The starting design is an antibody Fv set against the strands and loops of an RNA-binding protein from Actinomycetes.

Target: MAEQLTKWSVTDGTVVRHMHYGLRVQIPSGEIGVVDRVDIADNYVNPADWPAIGSVVTVVGAGYAGSQLRLSTRPSHLDEARARTASTGEATARAGAEDLKGTQRVRPGEATR

Starting design: VH: QVQLQESGPGLVKPSETLSLTCTVSGFLNSYDNPHWVRQAPGKGLEWLGVIYALPSTNYNTPFTSRLTISVDTSKNQFSLKLSSVTAADTAVYYCARKDIFFNIHWGQGTLVTVSS VL: EIVLTQSPDFQSVTPKEKVTITCRASQSVKSYLHWYQQKPDQSPKLLIKHASTLESGIPSRFSGSGSGTDFTLTINSLEAEDAATYYCQQTRNGPWTFGQGTKLEIK

Predicted complex (target, then binder):
Amino acid sequence: MAEQLTKWSVTDGTVVRHMHYGLRVQIPSGEIGVVDRVDIADNYVNPADWPAIGSVVTVVGAGYAGSQLRLSTRPSHLDEARARTASTGEATARAGAEDLKGTQRVRPGEATR
Amino acid sequence: QVQLQESGPGLVKPSETLSLTCTVSGFLNSYDNPHWVRQAPGKGLEWLGVIYALPSTNYNTPFTSRLTISVDTSKNQFSLKLSSVTAADTAVYYCARKDIFFNIHWGQGTLVTVSS
Amino acid sequence: EIVLTQSPDFQSVTPKEKVTITCRASQSVKSYLHWYQQKPDQSPKLLIKHASTLESGIPSRFSGSGSGTDFTLTINSLEAEDAATYYCQQTRNGPWTFGQGTKLEIK
């Protein structure tokens, strides 16, 4: 099984299909997620104005519903994801070096350690 | 090291169907997006279409009624069929694939002439 | 459809001079823009991918810059072998589109 996309991760993906409920988007792992139509933008978007099939869009991981990857293209979600990365990236770089020293940390259902 | 090679008849009669195959010498990842592009003599490059993993096709508007793109991952091949050809369809045809890192890999191209 | 407009359409240049070719997109393609060189009776050859990344095996006199809608291909010291037609291509949106081409000739 490929590694799951972490919630709040930012990546580019390709719109591969329009559905009545929103977009199907393929991300670099090859996995195809769903952007619900309410998560395409912060306001309502007429389906005629949805990102075209074949377009590369920036997406935010929104977790999983069962095995189905959920994604968002909302500007507000992208802003939040980038704010989280900026804060976490600085702290994680220091904390990562510390967290791995001499102790094992395995959270249930998360990383392998 | 992935390479693409187009193959098919170099001469097609008007009103018939142009049929080409692209063979990937390495591994054709089912997540890669196969594309076809052509270039008429003395003209610029023209994108024809793509097939995505679901399968989902997207064809350039002028070709939607005549174009079929398909994939056979078990043979590491994808193909093009263009029906009802005319002299205007004479061109060098290129296969290409977009990988999951958004890199594009091109074939060498094959000339197809539409003539009586 | 994203329209790519190149400038100039044609340029006659002296060897060793600097050459600049521009490509303007009708809407943002971010960095999903690529440059190709095509010599007569040959396939297009990729020079620059993703706006500024030089393709392996391409001489360092070629460089690319820009993002969004305005892109530039630069040849810093033109060689005689650089006489060719140059195309930009965007892959941000389907359909993929190409510029109309810029033909370079040697004086």
């Amino acid at each position: 099984m490929a590694e799951q996309l972490t919630k709040w991760s930012v990546t580019d993906g390709t719109v591969v299909r329009h559905m009545h409920y929103g977009l199907r988007v393929q991300i670099p792992s090859g996995e195809i997620g769903v952007v619900d139509r309410v998560d395409i933008a912060d306001n309502y978007v007429n389906p005629a104005d949805w990102p075209a099939i074949g377009s590369v869009v920036t997406v935010v991981g929104a977790g999983y519903a069962g095995s189905q990857l959920r994604l968002s293209t909302r500007p507000s979600h992208l802003d939040e994801a980038r704010a989280r990365t900026a804060s976490t990236g600085e702290a994680t770089a220091r904390a990562g070096a510390e967290d791995l020293k001499g102790t094992q940390r395995v959270r249930p259902g998360e990383a392998t350690r | 090291q992935v390479q693409l090679q187009e193959s098919g008849p170099g001469l097609v009669k008007p009103s018939e169907t142009l049929s080409l195959t692209c063979t990937v010498s390495g591994f054709l990842n089912s997540y890669d997006n196969p594309h076809w592009v052509r270039q008429a003599p003395g003209k610029g490059l023209e994108w024809l279409g793509v097939i995505y993993a679901l399968p989902s096709t997207n064809y350039n508007t002028p070709f939607t009624s005549r174009l079929t793109i398909s994939v056979d991952t078990s043979k590491n091949q994808f193909s093009l069929k263009l029906s009802s050809v005319t002299a205007a369809d004479t061109a060098v045809y290129y296969c290409a694939r977009k990988d999951i890192f958004f890199n594009i890999h091109w074939g060498q191209g094959t000339l197809v002439t539409v003539s009586s | 459809e994203i329209v790519l407009t190149q400038s100039p359409d044609f340029q006659s240049v002296t060897p060793k001079e600097k050459v600049t070719i521009t490509c303007r997109a009708s809407q943002s393609v971010k960095s999903y823009l690529h440059w190709y060189q095509q010599k007569p009776d040959q396939s297009p050859k990729l020079l620059i991918k993703h706006a500024s990344t030089l393709e392996s095996g391409i001489p360092s006199r070629f460089s690319g810059s820009g993002s969004g809608t305005d892109f530039t291909l630069t040849i810093n010291s033109l060689e005689a072998e650089d006489a060719a037609t140059y195309y930009c291509q965007q892959t941000r949106n389907g359909p993929w589109t190409f510029g109309q081409g810029t033909k370079l000739e040697i004086k």

All complexes here are modelled, and the binding outcomes are predictions drawn from them. H: and L: mark the binder's heavy and light chains, each numbered sequentially; the target's residues take no prefix.

In CDR-H2, H:Tyr52 lies across target Thr14, Val16, Ile53 and Gly54, while H:Ser56 and H:Asn58 hydrogen-bond to the backbone of Val16 and Ile53, respectively. L:Lys30 and L:Tyr32 engage Asp12, and the CDR-L3 backbone pairs with that of Gly54 and Val56.

## Mutant 1

Consider H:Asn58 to Tyr with H:Phe102 to Asn, a pair predicted to worsen binding. The mutant cannot be placed reliably. Tyrosine probably cannot reproduce the short amide's hydrogen bond to the Ile53 backbone, though losing H:Phe102, which grazes Thr14 and Pro28, may also matter.

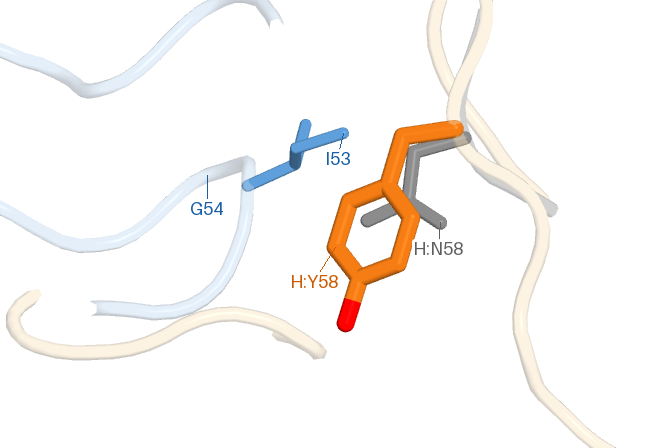
H:Asn58 to Tyr beside Ile53 and Gly54, with the old side chain gray, the new one orange and target residues blue. These views use one predicted model apiece and draw its polar contacts as dashes; a bond that most other predictions lack is treated as absent in the text.

## Mutant 2

With H:Tyr52 to Phe and L:Arg92 to Phe, predicted affinity comes out ahead of the baseline. H:Phe52 keeps the tyrosine's packing partners. L:Phe92 retains the backbone pairing with Val56 and trades arginine's side-chain hydrogen bond for packing against that valine. The pose shifts, H:Ser56 meets Arg17, and the L:Gly94 backbone bonds to Ser55. Nonpolar rings plausibly suit both patches, though neither is tested alone. Both replacements enter the baseline.

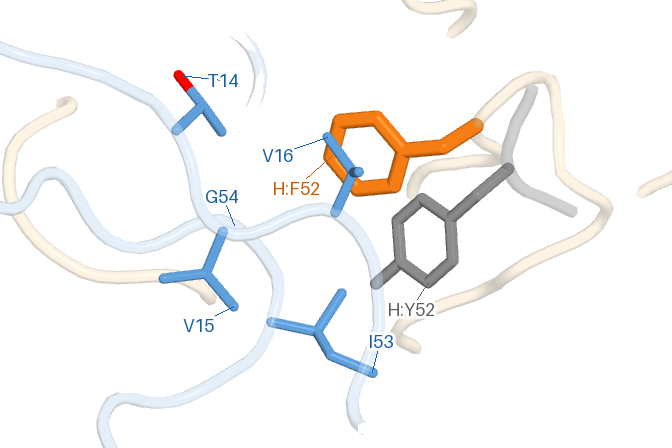
H:Tyr52 to Phe among target Thr14, Val16, Ile53 and Gly54.

## Mutant 3

When you put H:Ser56 to Thr and L:Phe92 to Tyr into the binder, predicted affinity falls sharply. No dependable pose emerges. Threonine's extra methyl may disturb the hydrogen bond to the Val16 backbone, while tyrosine brings a polar hydroxyl to the ring resting on Val56.

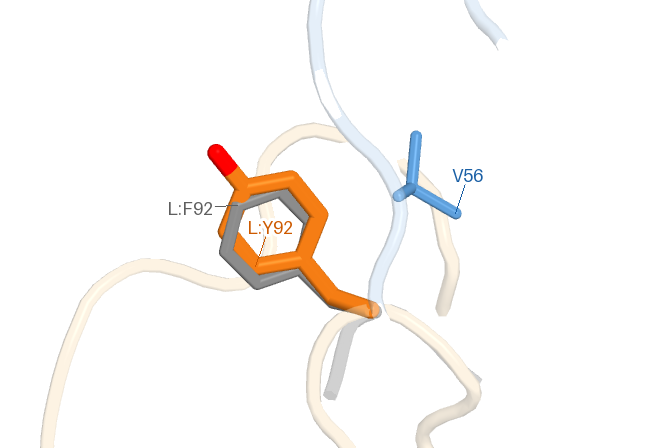
L:Phe92 to Tyr beside target Val56.

## Mutant 4

Consider H:Ser56 to Thr with L:Asn93 to Lys, which is expected to worsen binding greatly. In the baseline, the serine sits against Val16 and Arg17, and the asparagine hydrogen-bonds to Ser55. The new contacts are uncertain, but branching or added length could spoil these short polar links.

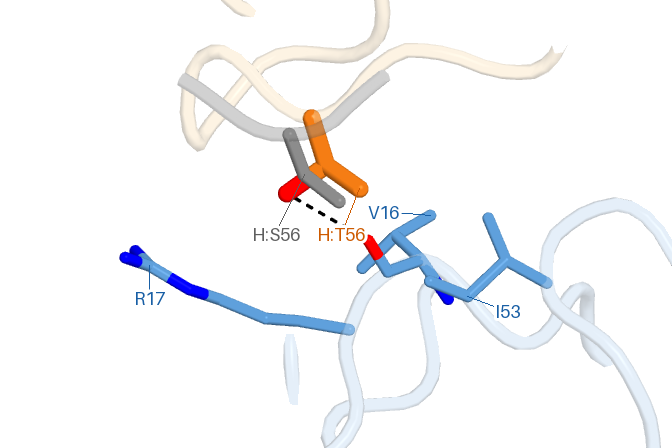
H:Ser56 to Thr near target Val16, Arg17 and Ile53.

## Mutant 5

The computed affinity of the variant with H:Phe102 to Arg and L:Thr91 to Val comes out behind the baseline. The original residues only brush Thr14 and Val56, respectively, and the mutant's placement is unsure, so the contacts do not explain the loss.

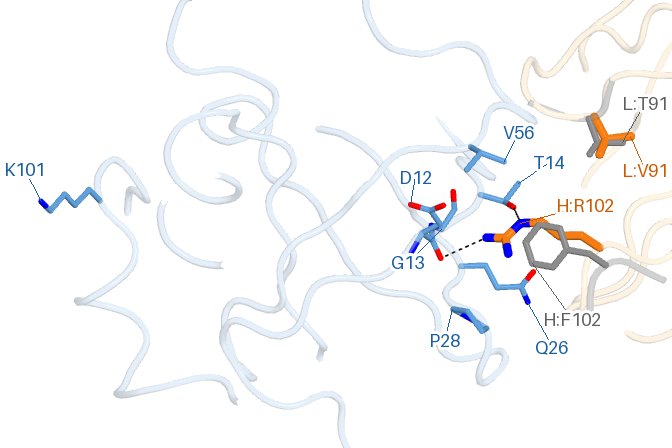
H:Phe102 to Arg and L:Thr91 to Val, with target Asp12, Thr14, Pro28 and Val56.

## Mutant 6

When L:Ser31 to Asn and L:Phe92 to Leu go in, modelled affinity drops steeply. Leucine stays hydrophobic but may cover Val56 less well than a flat ring. L:Ser31 hardly reaches Gln104, yet without a trustworthy pose neither replacement can be cleared.

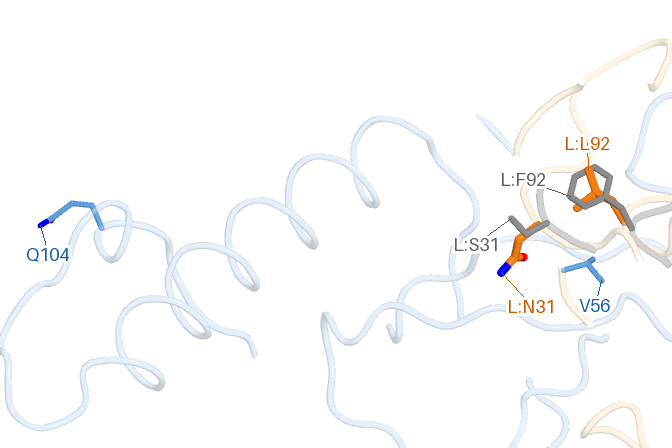
L:Phe92 to Leu and L:Ser31 to Asn, with target Val56 and Gln104.

## Mutant 7

Consider H:Tyr31 to Thr and H:Phe52 to His, which together are predicted to weaken binding. The first removes a ring lying on Gly30; the second puts a smaller, more polar ring by Val16 and Ile53. Poorer packing is a reasonable inference, although the new arrangement is unresolved.

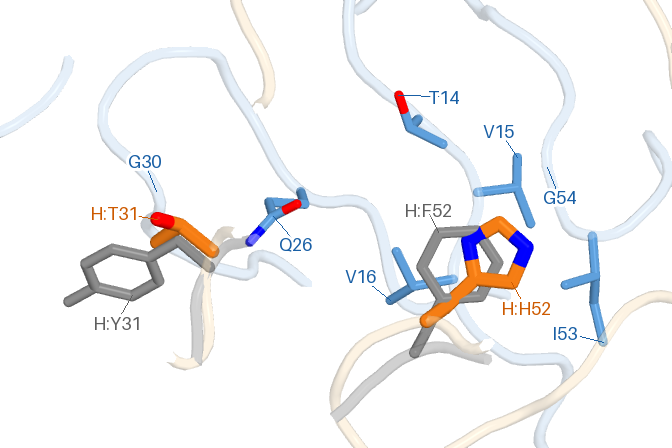
H:Phe52 to His and H:Tyr31 to Thr, laid onto the baseline pose near target Thr14, Val16, Gly30 and Ile53.

## Mutant 8

For H:Leu54 to Asp with L:Ser31 to Arg, predicted affinity comes out far behind the baseline. The leucine rests against Arg17 and Ile32 and bonds to Arg17 through its backbone. Aspartate might seem a natural partner for arginine, but it gives up nonpolar surface, and no reliable pose supports a salt bridge. The bulky L:Arg31 may contribute too.

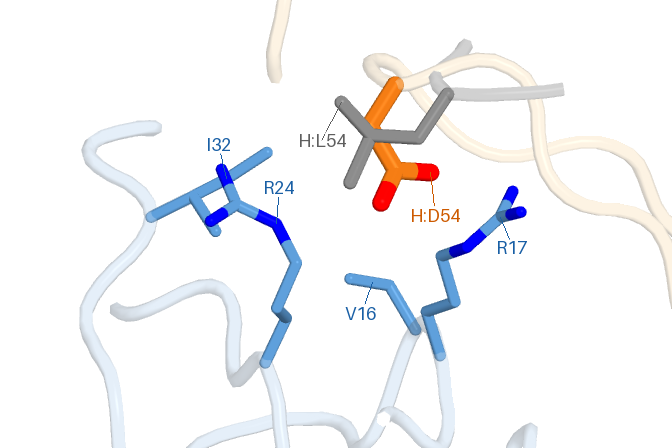
H:Leu54 to Asp among target Val16, Arg17, Arg24 and Ile32.

## Mutant 9

When you introduce H:Asn33 to Ser and H:Leu54 to Asp, expected affinity falls a long way. The model settles on no clear pose. H:Asn33 only skims Gln26, and a second large loss with this aspartate suggests that leucine's packing on Arg17 and Ile32 matters.

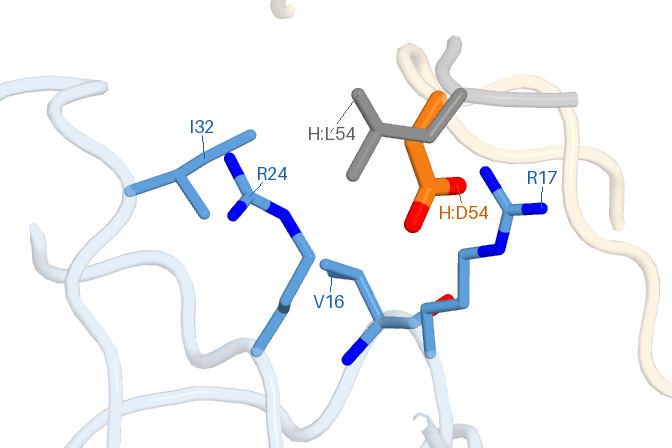
H:Leu54 to Asp, overlaid on the baseline pose beside target Val16, Arg17, Arg24 and Ile32.

## Mutant 10

Consider L:Tyr32 to Asn with L:Phe92 to Met, which makes predicted binding much worse. Both baseline rings lean on Val56, and the tyrosine also hydrogen-bonds to Asp12. The mutant's contacts are unknown, but a short amide and a flexible thioether probably replace those rings poorly.

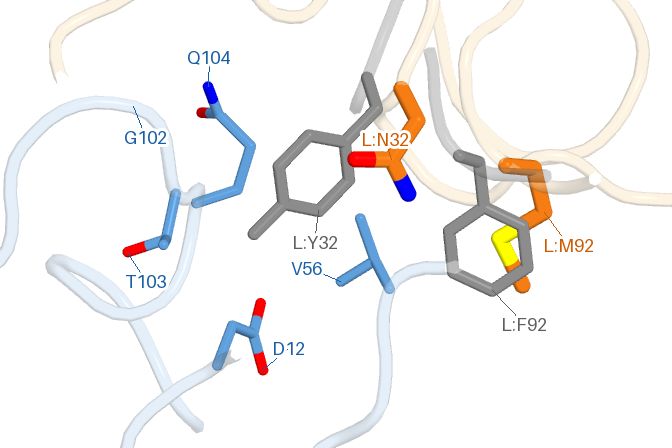
L:Tyr32 to Asn and L:Phe92 to Met, superimposed on the baseline pose near target Asp12 and Val56.

## Mutant 11

With H:Ser56 to Thr and H:Lys98 to Ile, computed affinity trails the baseline by a wide margin. The lysine makes only glancing contact with Thr14, and the mutant has no convincing pose. Every mutant carrying H:Thr56 has fared much worse, which suggests little room beside Val16 and Arg17, although threonine never appears alone.

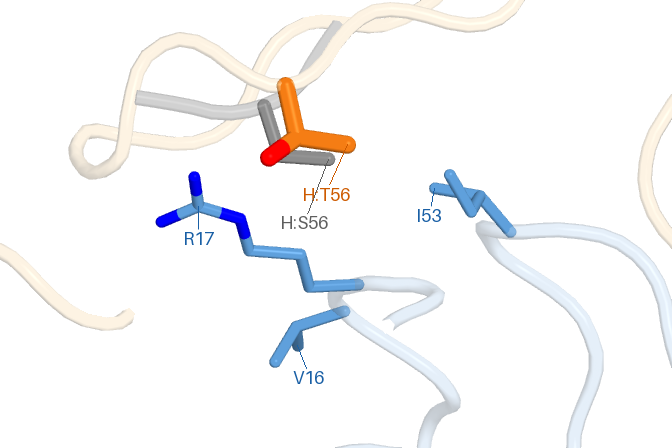
H:Ser56 to Thr beside target Val16, Arg17 and Ile53.

## Mutant 12

When you put in H:Phe52 to Tyr and L:Phe92 to Tyr, predicted affinity falls. Each ring gains a hydroxyl, one at the Val16 and Ile53 patch and one by Val56. Burying these without partners could be costly, but the geometry is too uncertain to confirm it.

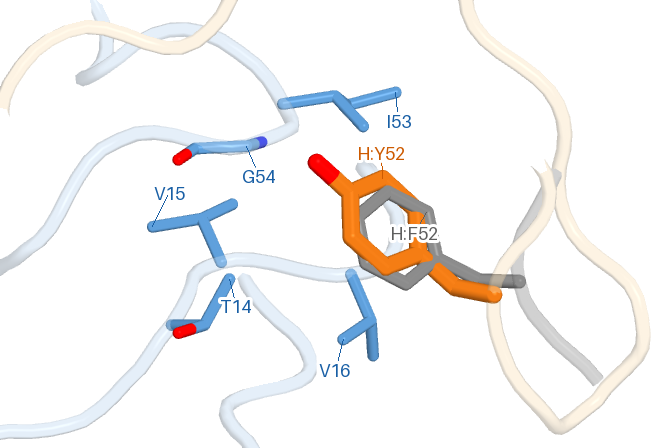
H:Phe52 to Tyr among target Thr14, Val16, Ile53 and Gly54.

## Mutant 13

Consider H:Phe52 to Tyr with L:Ser31 to Asn, a combination predicted to weaken binding severely. No firm pose results. Tyrosine touches the same target residues in the starting design, and L:Ser31 is peripheral, so contacts do not explain the size of the loss. Large losses accompany each change at L:Ser31, hinting at a role in loop shape.

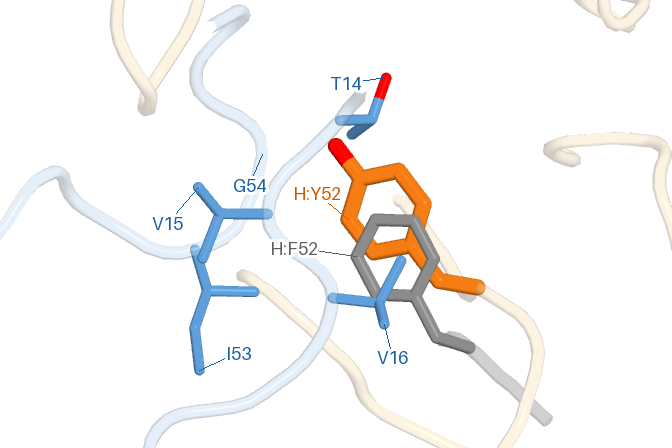
H:Phe52 to Tyr, with target Thr14, Val15, Val16, Ile53 and Gly54.

## Mutant 14

The modelled affinity of the variant with H:Pro55 to Glu and L:Asn93 to Arg comes out behind the baseline. The proline scarcely meets Arg17, while the asparagine bonds to Ser55. Arginine, like lysine earlier, may be too long for that spot, though the mutant's placement is in doubt.

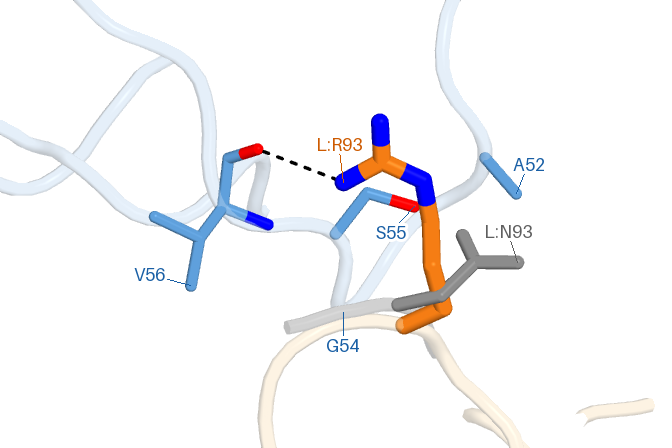
L:Asn93 to Arg near target Ala52, Gly54, Ser55 and Val56.

## Mutant 15

When H:Pro55 to Asp and L:Trp96 to Tyr enter the binder, predicted affinity rises. The tryptophan has no lasting target contact, whereas tyrosine lies against Gly54 and hydrogen-bonds to its backbone, which glycine leaves accessible. The pose shifts, H:Ser56 gains packing on Ile53, and L:Asn93 loses its bond to Ser55. H:Asp55 makes no stable contact, so tyrosine is the likelier contributor, though the pair is not separated. Both are carried forward.

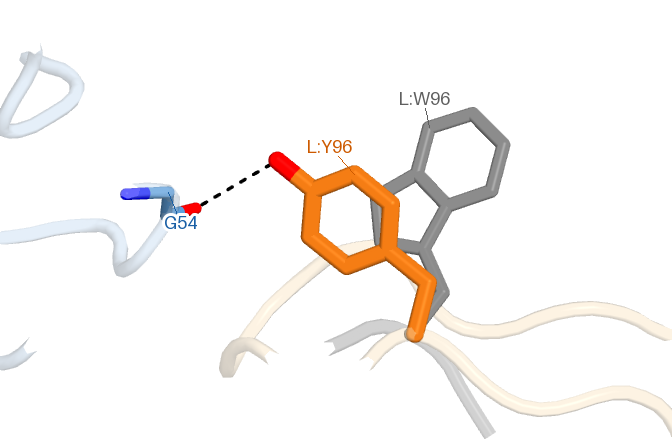
L:Trp96 to Tyr beside target Gly54.

## Mutant 16

Consider H:Asp32 to Asn with L:Lys30 to Arg, which is predicted to improve binding. Arginine keeps the salt bridge to Asp12, perhaps with better geometry from its broad guanidinium group. Neither H:Asp32 nor H:Asn32 holds a target contact, but the nearby H:Ser30 backbone gains a hydrogen bond to Gln26. Either replacement could be responsible, and both join the baseline.

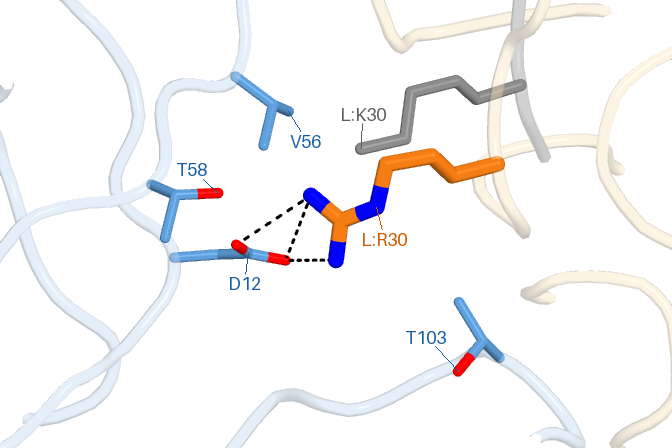
L:Lys30 to Arg near target Asp12, Val56 and Thr58.

## Mutant 17

With L:Tyr32 to Phe and L:Ser52 to Asn, expected affinity ends up far below the baseline. The pose shifts, and the ring stays on Val56 but loses both its hydrogen bond and its packing with Asp12. Neither L:Ser52 nor L:Asn52 engages the target steadily, which points toward the missing hydroxyl.

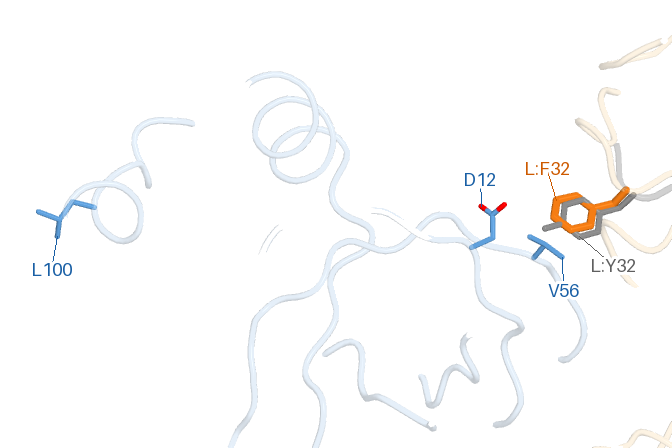
L:Tyr32 to Phe beside target Asp12, Val56 and Leu100.

## Mutant 18

When you combine L:Tyr32 to Phe with L:Thr91 to Ile, computed affinity falls heavily. Here the ring still packs against Asp12 and Val56, but the hydrogen bond is again missing, strengthening the case for the hydroxyl. L:Ile91 only grazes Val56. Although L:Arg30 gains a bond to Thr58, H:Ser56 loses its packing on Arg17, H:Asn58 its packing on Ile53, and L:Gly94 its bond to Ser55.

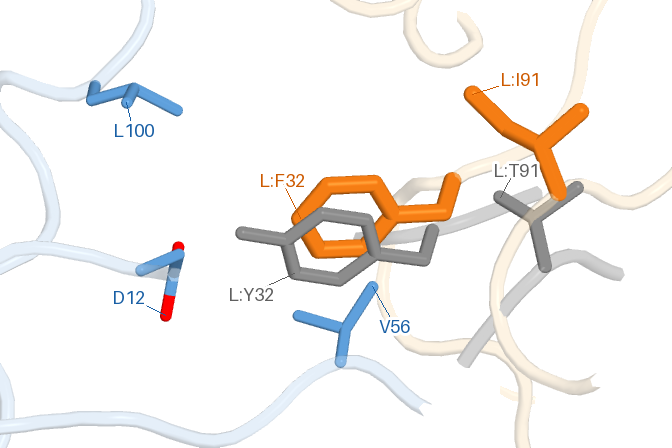
L:Tyr32 to Phe and L:Thr91 to Ile, with target Asp12, Val56 and Leu100.

## The resulting design

The best design is mutant 16, predicted to bind far better than the start. It carries H:Asp32 to Asn, H:Tyr52 to Phe, H:Pro55 to Asp, L:Lys30 to Arg, L:Arg92 to Phe and L:Trp96 to Tyr, and its interface is modelled with confidence.

Final design: VH: QVQLQESGPGLVKPSETLSLTCTVSGFLNSYNNPHWVRQAPGKGLEWLGVIFALDSTNYNTPFTSRLTISVDTSKNQFSLKLSSVTAADTAVYYCARKDIFFNIHWGQGTLVTVSS VL: EIVLTQSPDFQSVTPKEKVTITCRASQSVRSYLHWYQQKPDQSPKLLIKHASTLESGIPSRFSGSGSGTDFTLTINSLEAEDAATYYCQQTFNGPYTFGQGTKLEIK

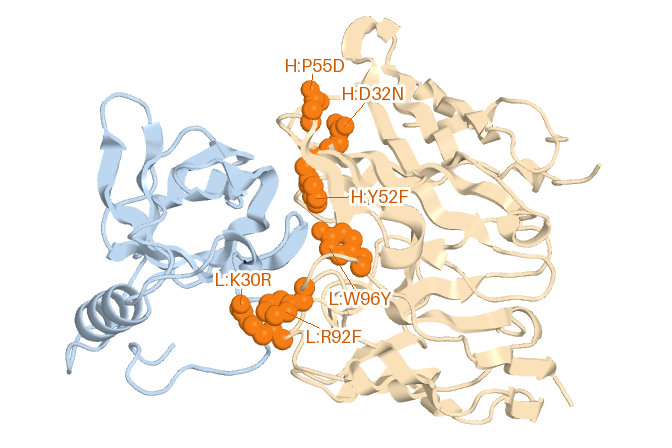
The final complex, with the target pale blue, the binder pale orange and side chains that differ from the start as orange spheres.

The predictions favor nonpolar aromatic rings on the target's hydrophobic patches: H:Phe52 over Val16 and Ile53, and L:Phe92 on Val56. They favor tyrosine where its hydroxyl has a partner, as L:Tyr32 has in Asp12 and L:Tyr96 in the Gly54 backbone. Asp12 also takes a positive neighbor, L:Arg30.

Along CDR-H2, the preferred set is hydrophobic H:Leu54 against Arg17, with compact, polar H:Ser56 and H:Asn58 reaching the target backbone. H:Tyr31 covers Gly30, and the backbones of H:Ser30 and L:Gly94 bond to Gln26 and Ser55.

Because replacements come in pairs, the firmest warnings are those that recur. The predictions argue against removing the hydroxyl of L:Tyr32, putting threonine in place of H:Ser56 or aspartate in place of H:Leu54, and enlarging L:Ser31. More tentatively, they disfavor long cationic side chains at L:Asn93 and polar or nonaromatic substitutes for H:Phe52 and L:Phe92.